The target is a putative pterin-4-alpha-carbinolamine dehydratase from Deinococci.

Target sequence: MATKLGEKEIENALKNLPGWQLTQGRIEKTYKFDSYAHGVSFAVRVALLAEKTNHHPDSLEIMWGRVKVAYVTHSAGGVTPLDLEAAAQVDALA

Starting antibody Fv, numbered sequentially along each chain: VH: QVQLQQSGPRLVRPSQTLSLTCAISGDSISNGLSLWSWIRQSPSRGLEWLGRTLLSGGGVNDYAVSVKSRITVNPDTSRNQFTLQLNSVTPEDTALYYCARSPLTENYLDIWGQGTLVTVSS VL: QSALTQPASVSGSPGQSITISCTGTSSLIRDNDFLSWYQQHPDKAPKVLLYEVSERPSGVSSRFSGSKSGNTASLTISGLQAEDQADYHCSSFTSSRQWVFGGGTKLTVL

All structures and binding outcomes here are computed predictions, not measurements.

## Variant 1

VH L35T, L55M and L104K replace leucines that rest on the target: the first on N16, the second on A88 and Q89, the third on A13, N16 and L17. VL E52Q neutralizes a glutamate that pairs with target K8 and hydrogen-bonds to N12.

Predicted affinity for this variant drops sharply. No reliable complex emerges, perhaps because lysine brings a charge into a largely nonpolar patch, though any of the replacements could contribute.

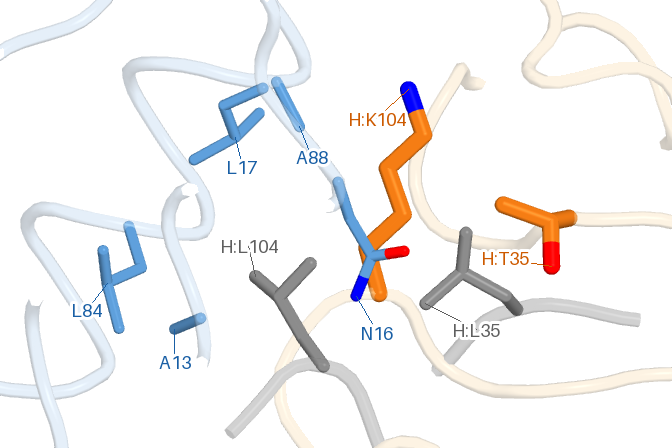
VH L104K and L35T, old side chains gray and new ones orange, near target A13, N16 and L17 in blue. Each close-up shows one of several predicted models, with close polar atoms joined by dashes; the text goes by what most predictions agree on, which may be fewer bonds.

## Variant 2

VH S30E and L33Q alter CDR-H1, where the serine grazes target E85 and the leucine lies against P81 and E85. VL E52L removes the polar partner of target K8 and N12.

Computed binding is much weaker, and the Fv finds no definite placement. Making a greasy contact polar and a charged contact greasy plausibly mismatches both sites.

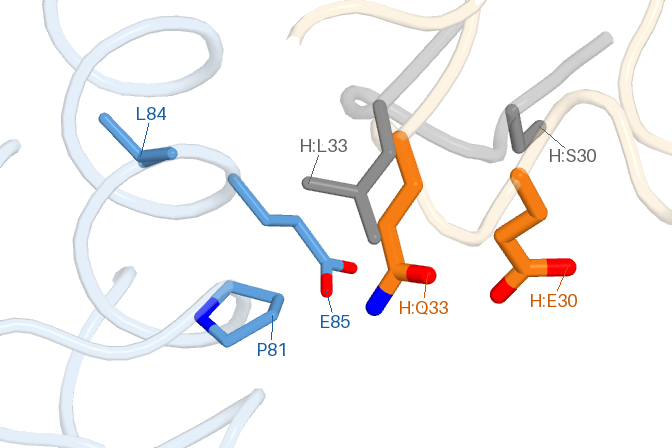
VH L33Q and S30E beside target P81, L84 and E85.

## Variant 3

VH G32R replaces a glycine skimming target E85 and A88, VH N107H an asparagine hydrogen-bonded to target N16, and VL F93R a phenylalanine brushing that same residue.

The modelled association is disfavored relative to the running best, still the starting design. VH R32 forms a salt bridge with target E85, and VH H107 bonds to the target backbone at N12. However, the Fv shifts, and target N16 loses contacts with VH L35 and the VH L104 backbone, which probably outweighs the gains.

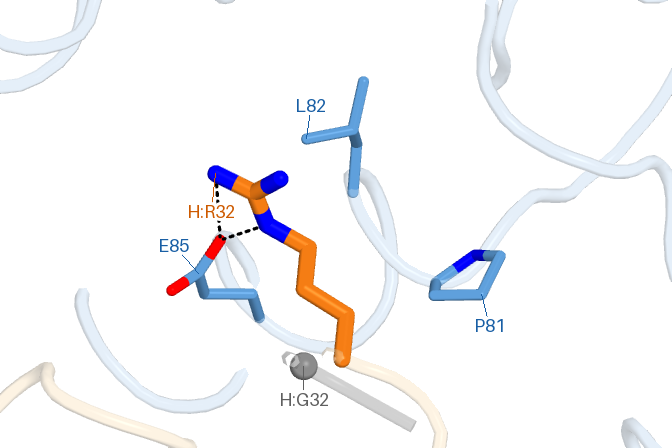
VH G32R near target P81, L82 and E85, with the old binder overlaid on the new pose.

## Variant 4

VH L35F enlarges a contact with target N16, and VL F34L shrinks one with target N12 and K15. VH E106S and Y108A change CDR-H3 residues without lasting target contacts.

Predicted affinity falls steeply, with no dependable bound arrangement. Crowding at target N16 or lost support for CDR-H3 could be responsible.

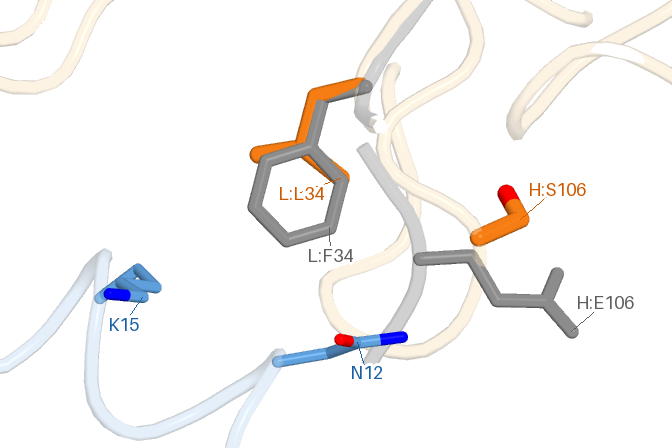
VL F34L and VH E106S, superimposed on the earlier pose, with target N12 and K15.

## Variant 5

VH G32K replaces the glycine near target E85, and VH L54F a CDR-H2 leucine against target A88. VH L109F and VL R30G change residues with no stable target contact.

Computed binding is essentially unaltered. VH K32 pairs with target E85 and VH F54 spreads over target N16, L17 and A88, but VH L33, L35 and L55 each lose packing. Gains and losses seem to cancel, and the starting design stays.

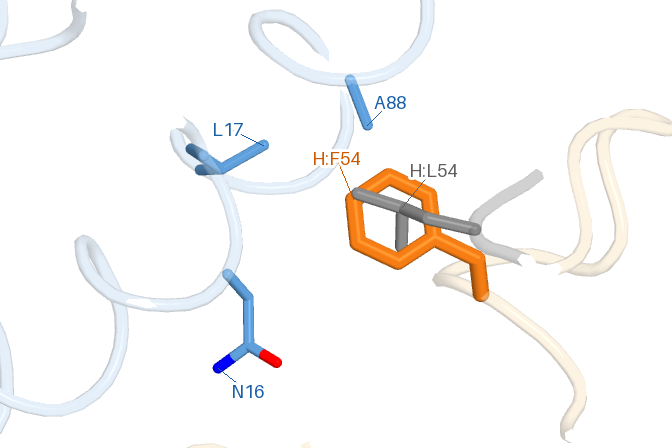
VH L54F with target N16, L17 and A88.

## Variant 6

VH G32Y puts a ring where glycine skims target E85 and A88. VH T105I replaces a CDR-H3 threonine whose backbone bonds to target N12, and VL F34L trims the CDR-L1 contact with target N12 and K15.

The predicted association is favored over the running best, and all three replacements carry forward. VH Y32 covers target A88, Q89 and A92, while VH L54 and L55 let go of that helix. VH I105 reaches target P81 and L84, VL L34 keeps its partners, and VL D33 pairs with target K8. The added nonpolar packing likely helps, though no replacement is tested alone.

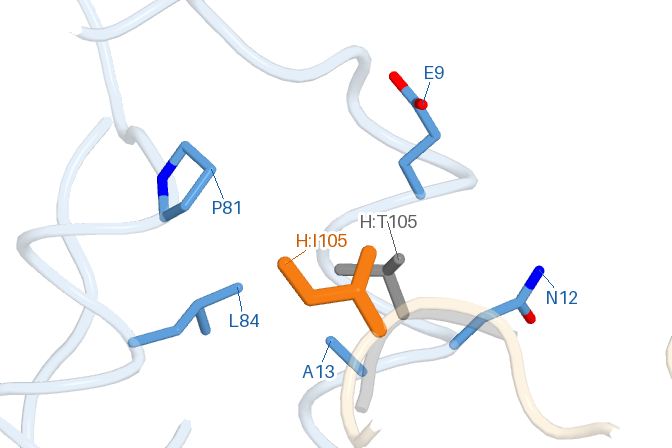
VH T105I among target N12, A13, P81 and L84.

## Variant 7

VH V60R changes a CDR-H2 residue with no lasting target contact, and VL L34V further shortens the side chain against target N12 and K15.

Predicted affinity goes up, making this the running best. VH R60 stays free of the target and VL V34 keeps its partners, while target K15 gains a hydrogen bond from VL N32 and packing from VL F93. A smaller valine may let these neighbors close around the lysine.

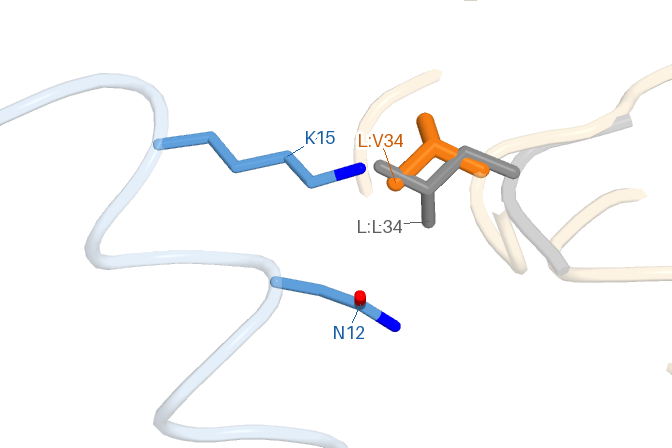
VL L34V beside target N12 and K15.

## Variant 8

VH S56D, I105G and N107D replace, respectively, a contact with target A88, packing against P81 and L84, and hydrogen bonds to N12 and N16. VL R97A shortens a CDR-L3 side chain lying on target P18.

Computed binding is far weaker, and no clear complex forms. Glycine has no side chain to pack, and aspartate lacks the hydrogen-bond donor of asparagine's amide, so several supports probably fail together.

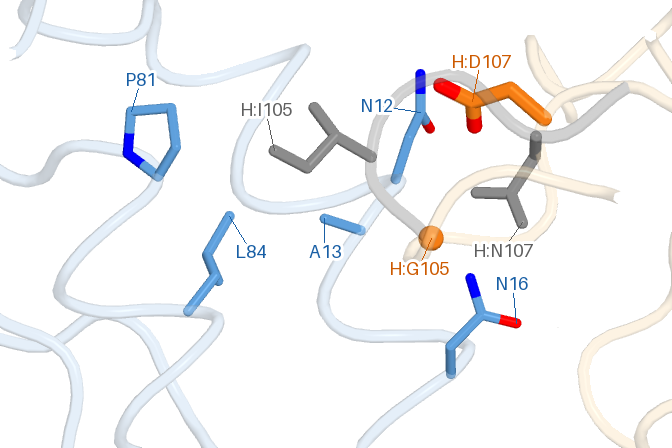
VH I105G and N107D, superimposed on the earlier pose, with target N12, N16, P81 and L84.

## Variant 9

VH L54F replaces a leucine now just brushing target N16, and VH S56G a serine against target A88. VH S34L and VL R30G change residues without stable target contacts.

The modelled association is favored over the running best, so all four are kept. VH F54 settles on target L17, while VH G56 only skims the target. VH L104 gains target A13, VL F93 gains target N16, and VL R97 gains target K15. VH L54F and VL R30G also appear in variant 5 without net benefit, so any contribution from them probably depends on context.

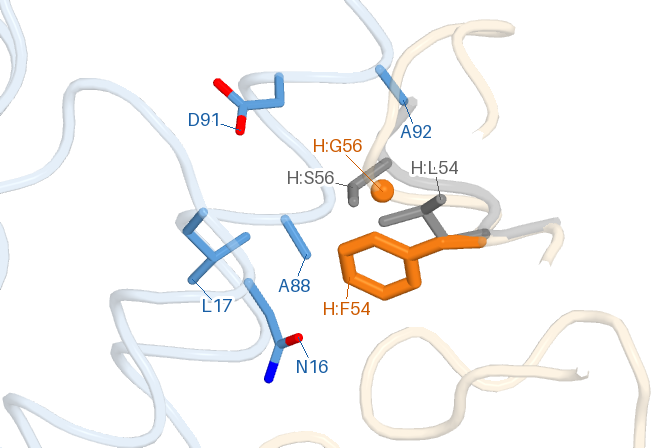
VH S56G and L54F near target N16, L17, A88 and D91.

## Variant 10

VH R60Y replaces an arginine grazing target P18, and VH L104N the CDR-H3 leucine against target A13, N16 and L17. VL F93Y adds a hydroxyl to the ring on target K15 and N16.

Predicted affinity goes down sharply. Both tyrosines make new hydrogen bonds, but VH N104 no longer packs against target A13 or L17, and VL R97 leaves target P18. Polar groups must shed water to pair, so the new bonds likely cannot repay the lost nonpolar packing.

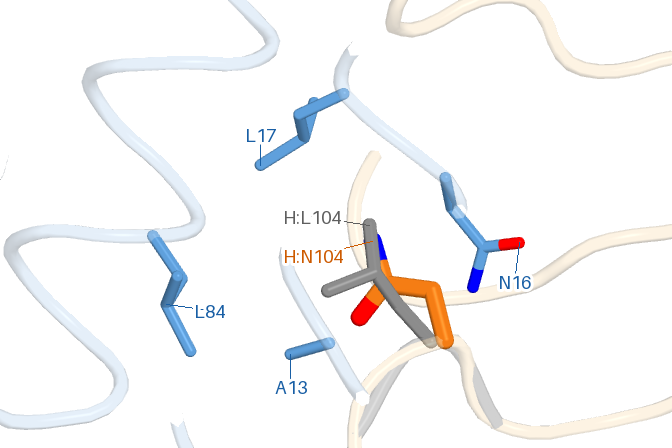
VH L104N with target A13, N16, L17 and L84.

## Variant 11

VH L35Y enlarges the CDR-H1 leucine on target N16, and VH G58K replaces a CDR-H2 glycine skimming target D91 and A92.

Computed binding is weaker. VH Y35 bonds to the target backbone at N16, but VH K58 finds no partner and VH F54 loses target L17. The bulky tyrosine may displace that phenylalanine.

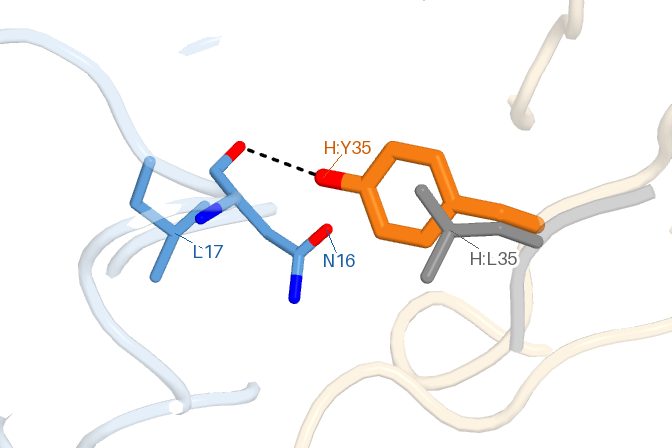
VH L35Y beside target N16 and L17.

## Variant 12

VH Y32W enlarges the ring on target A88 and Q89, and VL N32D gives a negative charge to a residue hydrogen-bonded to target K15.

The predicted association is on par with the running best, which is retained. VH W32 extends to target E85 and A92, and VL D32 forms a salt bridge with target K15. Both sites may already be adequately served.

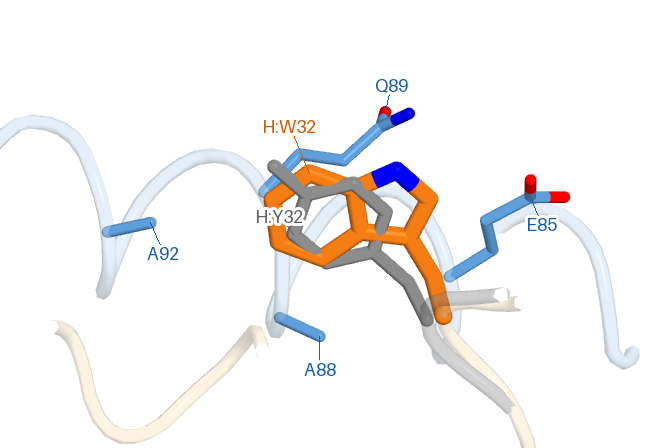
VH Y32W against target E85, A88, Q89 and A92.

## Variant 13

VH L33R replaces the leucine on target E85, VH G58N the glycine near target D91 and A92, and VH L104Y the leucine on target A13, N16 and L17. VL R97W changes the contact with target K15 and P18.

Predicted affinity drops greatly, leaving no trustworthy structure to inspect. Lysine, asparagine and tyrosine at VH 104 all accompany large losses, suggesting a need for leucine's size and nonpolarity, although none is tested alone.

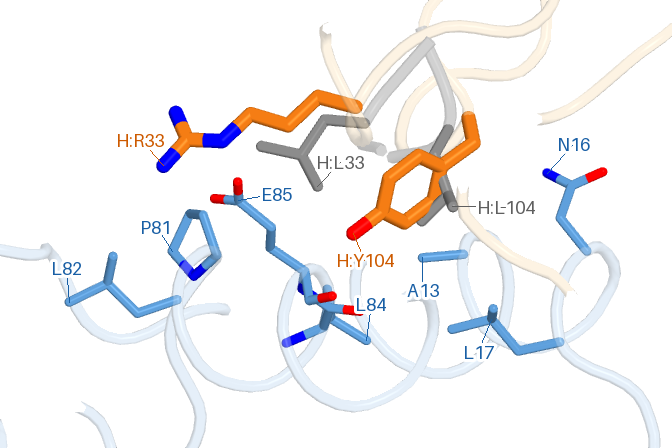
VH L104Y and L33R with target A13, N16, L17, P81 and E85.

## Variant 14

VH G56A adds a methyl where glycine skims target A88, D91 and A92. VH I105T restores threonine where isoleucine rests on target A13, P81 and L84.

Computed binding weakens. Both new residues touch the target only lightly. VL E52 regains its salt bridge with target K8, but VL N32, D33 and V34 each lose a contact. Threonine is probably too small and polar for this patch, consistent with variant 6.

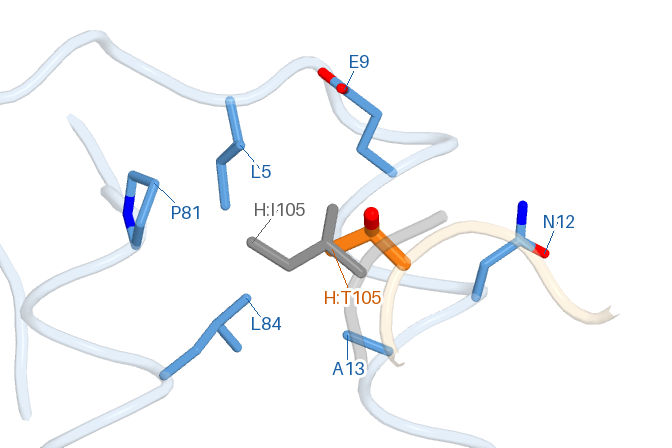
VH I105T among target E9, N12, A13, P81 and L84.

## Variant 15

VH Y32P replaces the tyrosine on target A88 and Q89, and VL N32D again changes the hydrogen-bond partner of target K15.

The modelled association is strongly disfavored relative to the running best. VL D32 pairs with target K15 as before, but VH P32 keeps only target Q89, and VH L104, VL V34 and VL E52 lose contacts. Variant 12 differs only in having tryptophan at VH 32, which singles out proline. It covers less surface and may distort CDR-H1.

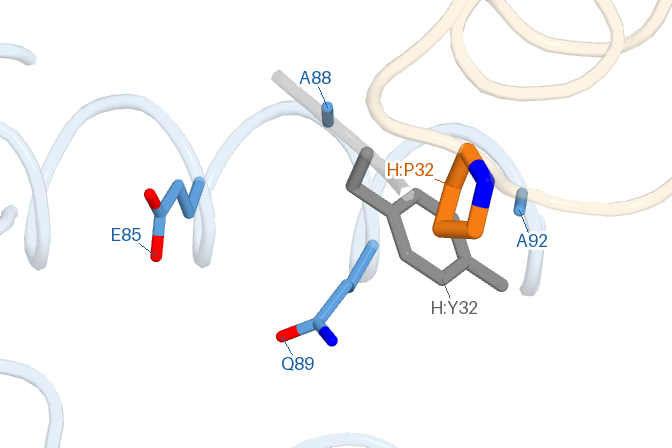
VH Y32P near target E85, A88, Q89 and A92.

## Variant 16

VH R52N shortens a CDR-H2 arginine hydrogen-bonded to target N16, and VL R97F replaces the arginine along target K15 and P18.

Predicted affinity falls a long way, and the Fv has no settled position. Asparagine may not reach target N16, and a rigid ring may fit less readily than a flexible arginine.

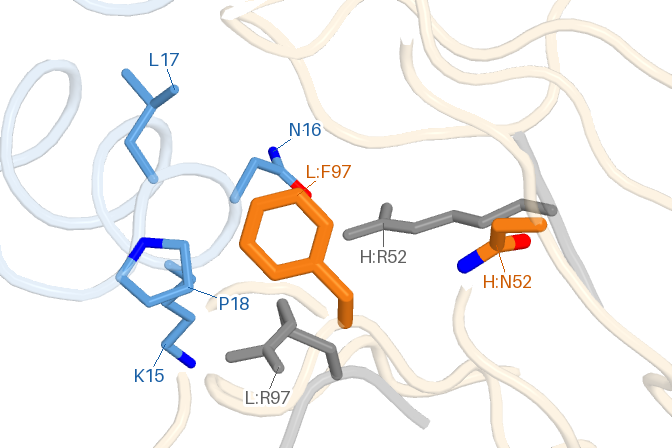
VL R97F and VH R52N, superimposed on the earlier pose, with target K15, N16 and P18.

## Variant 17

VH G56H replaces the glycine skimming target A88, D91 and A92, and VH R60K the arginine grazing target P18.

Computed binding is weaker. VH H56 bonds to the target backbone at N16 and lies on target L17 and A88, while VH K60 has no lasting contact. VH F54 loses target L17, as in variant 11, suggesting that histidine displaces a better nonpolar partner.

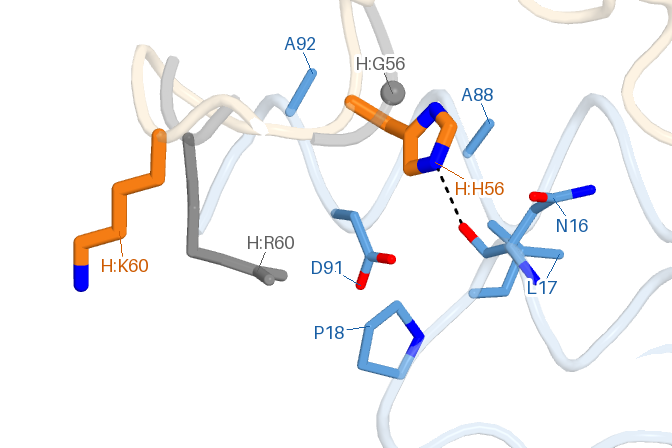
VH G56H and R60K with target N16, L17, P18 and A88.

## Variant 18

VH R52D reverses the charge of a hydrogen-bond partner of target N16. VH F54Y alters the ring on target L17, VH I105L the packing on target A13, P81 and L84, and VL F93L the ring on target K15 and N16.

The predicted association is heavily disfavored relative to the running best, with no convincing complex. Losing VH R52, as in variant 16, is a plausible cause, but the other replacements cannot be excluded.

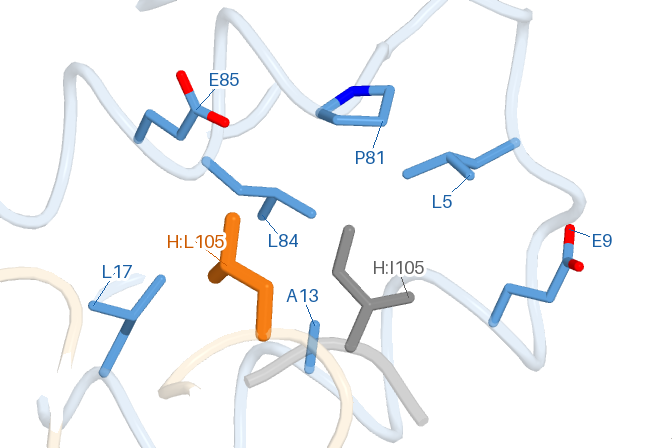
VH I105L among target A13, L17, P81 and L84.

## The overall best design

Variant 9, which also carries the replacements kept from variants 6 and 7, is the overall best. It is predicted to bind far better than the starting design, through a confidently modelled interface.

Final sequence: VH: QVQLQQSGPRLVRPSQTLSLTCAISGDSISNYLLLWSWIRQSPSRGLEWLGRTFLGGGGRNDYAVSVKSRITVNPDTSRNQFTLQLNSVTPEDTALYYCARSPLIENYLDIWGQGTLVTVSS VL: QSALTQPASVSGSPGQSITISCTGTSSLIGDNDVLSWYQQHPDKAPKVLLYEVSERPSGVSSRFSGSKSGNTASLTISGLQAEDQADYHCSSFTSSRQWVFGGGTKLTVL

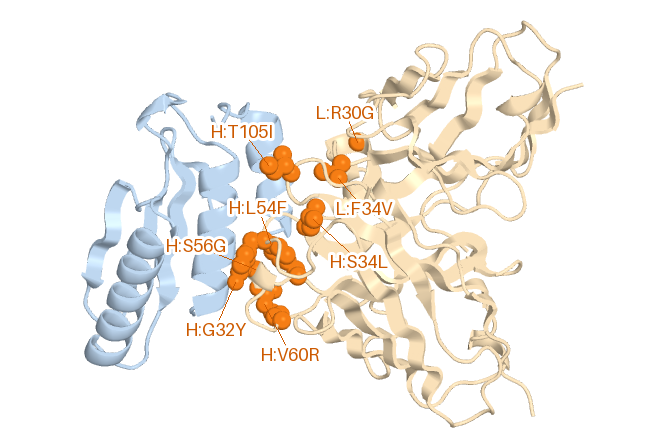
The final complex, with the target pale blue, the binder pale orange and side chains that differ from the start as orange spheres.

The predictions favor a binder that surrounds target N16, with hydrogen bonds from VH R52, VH N107 and the VH L104 backbone, and packing from VH L35 and VL F93. Beside it, target A13, L17, P81 and L84 suit nonpolar partners: leucine at VH 104, isoleucine at VH 105 and phenylalanine at VH 54. Tyrosine or tryptophan at VH 32 covers target A88 and Q89. Around target N12 and K15, the favored arrangement combines a compact valine at VL 34, polar partners at VL 32 and 52, and arginine at VL 97.

The predictions argue against proline at VH 32 and, less certainly because replacements come in groups, against polar residues at VH 104 or 105, loss of VH R52, and added bulk at VH 35 or 56. A new hydrogen bond or salt bridge does not appear worth disturbing the existing packing.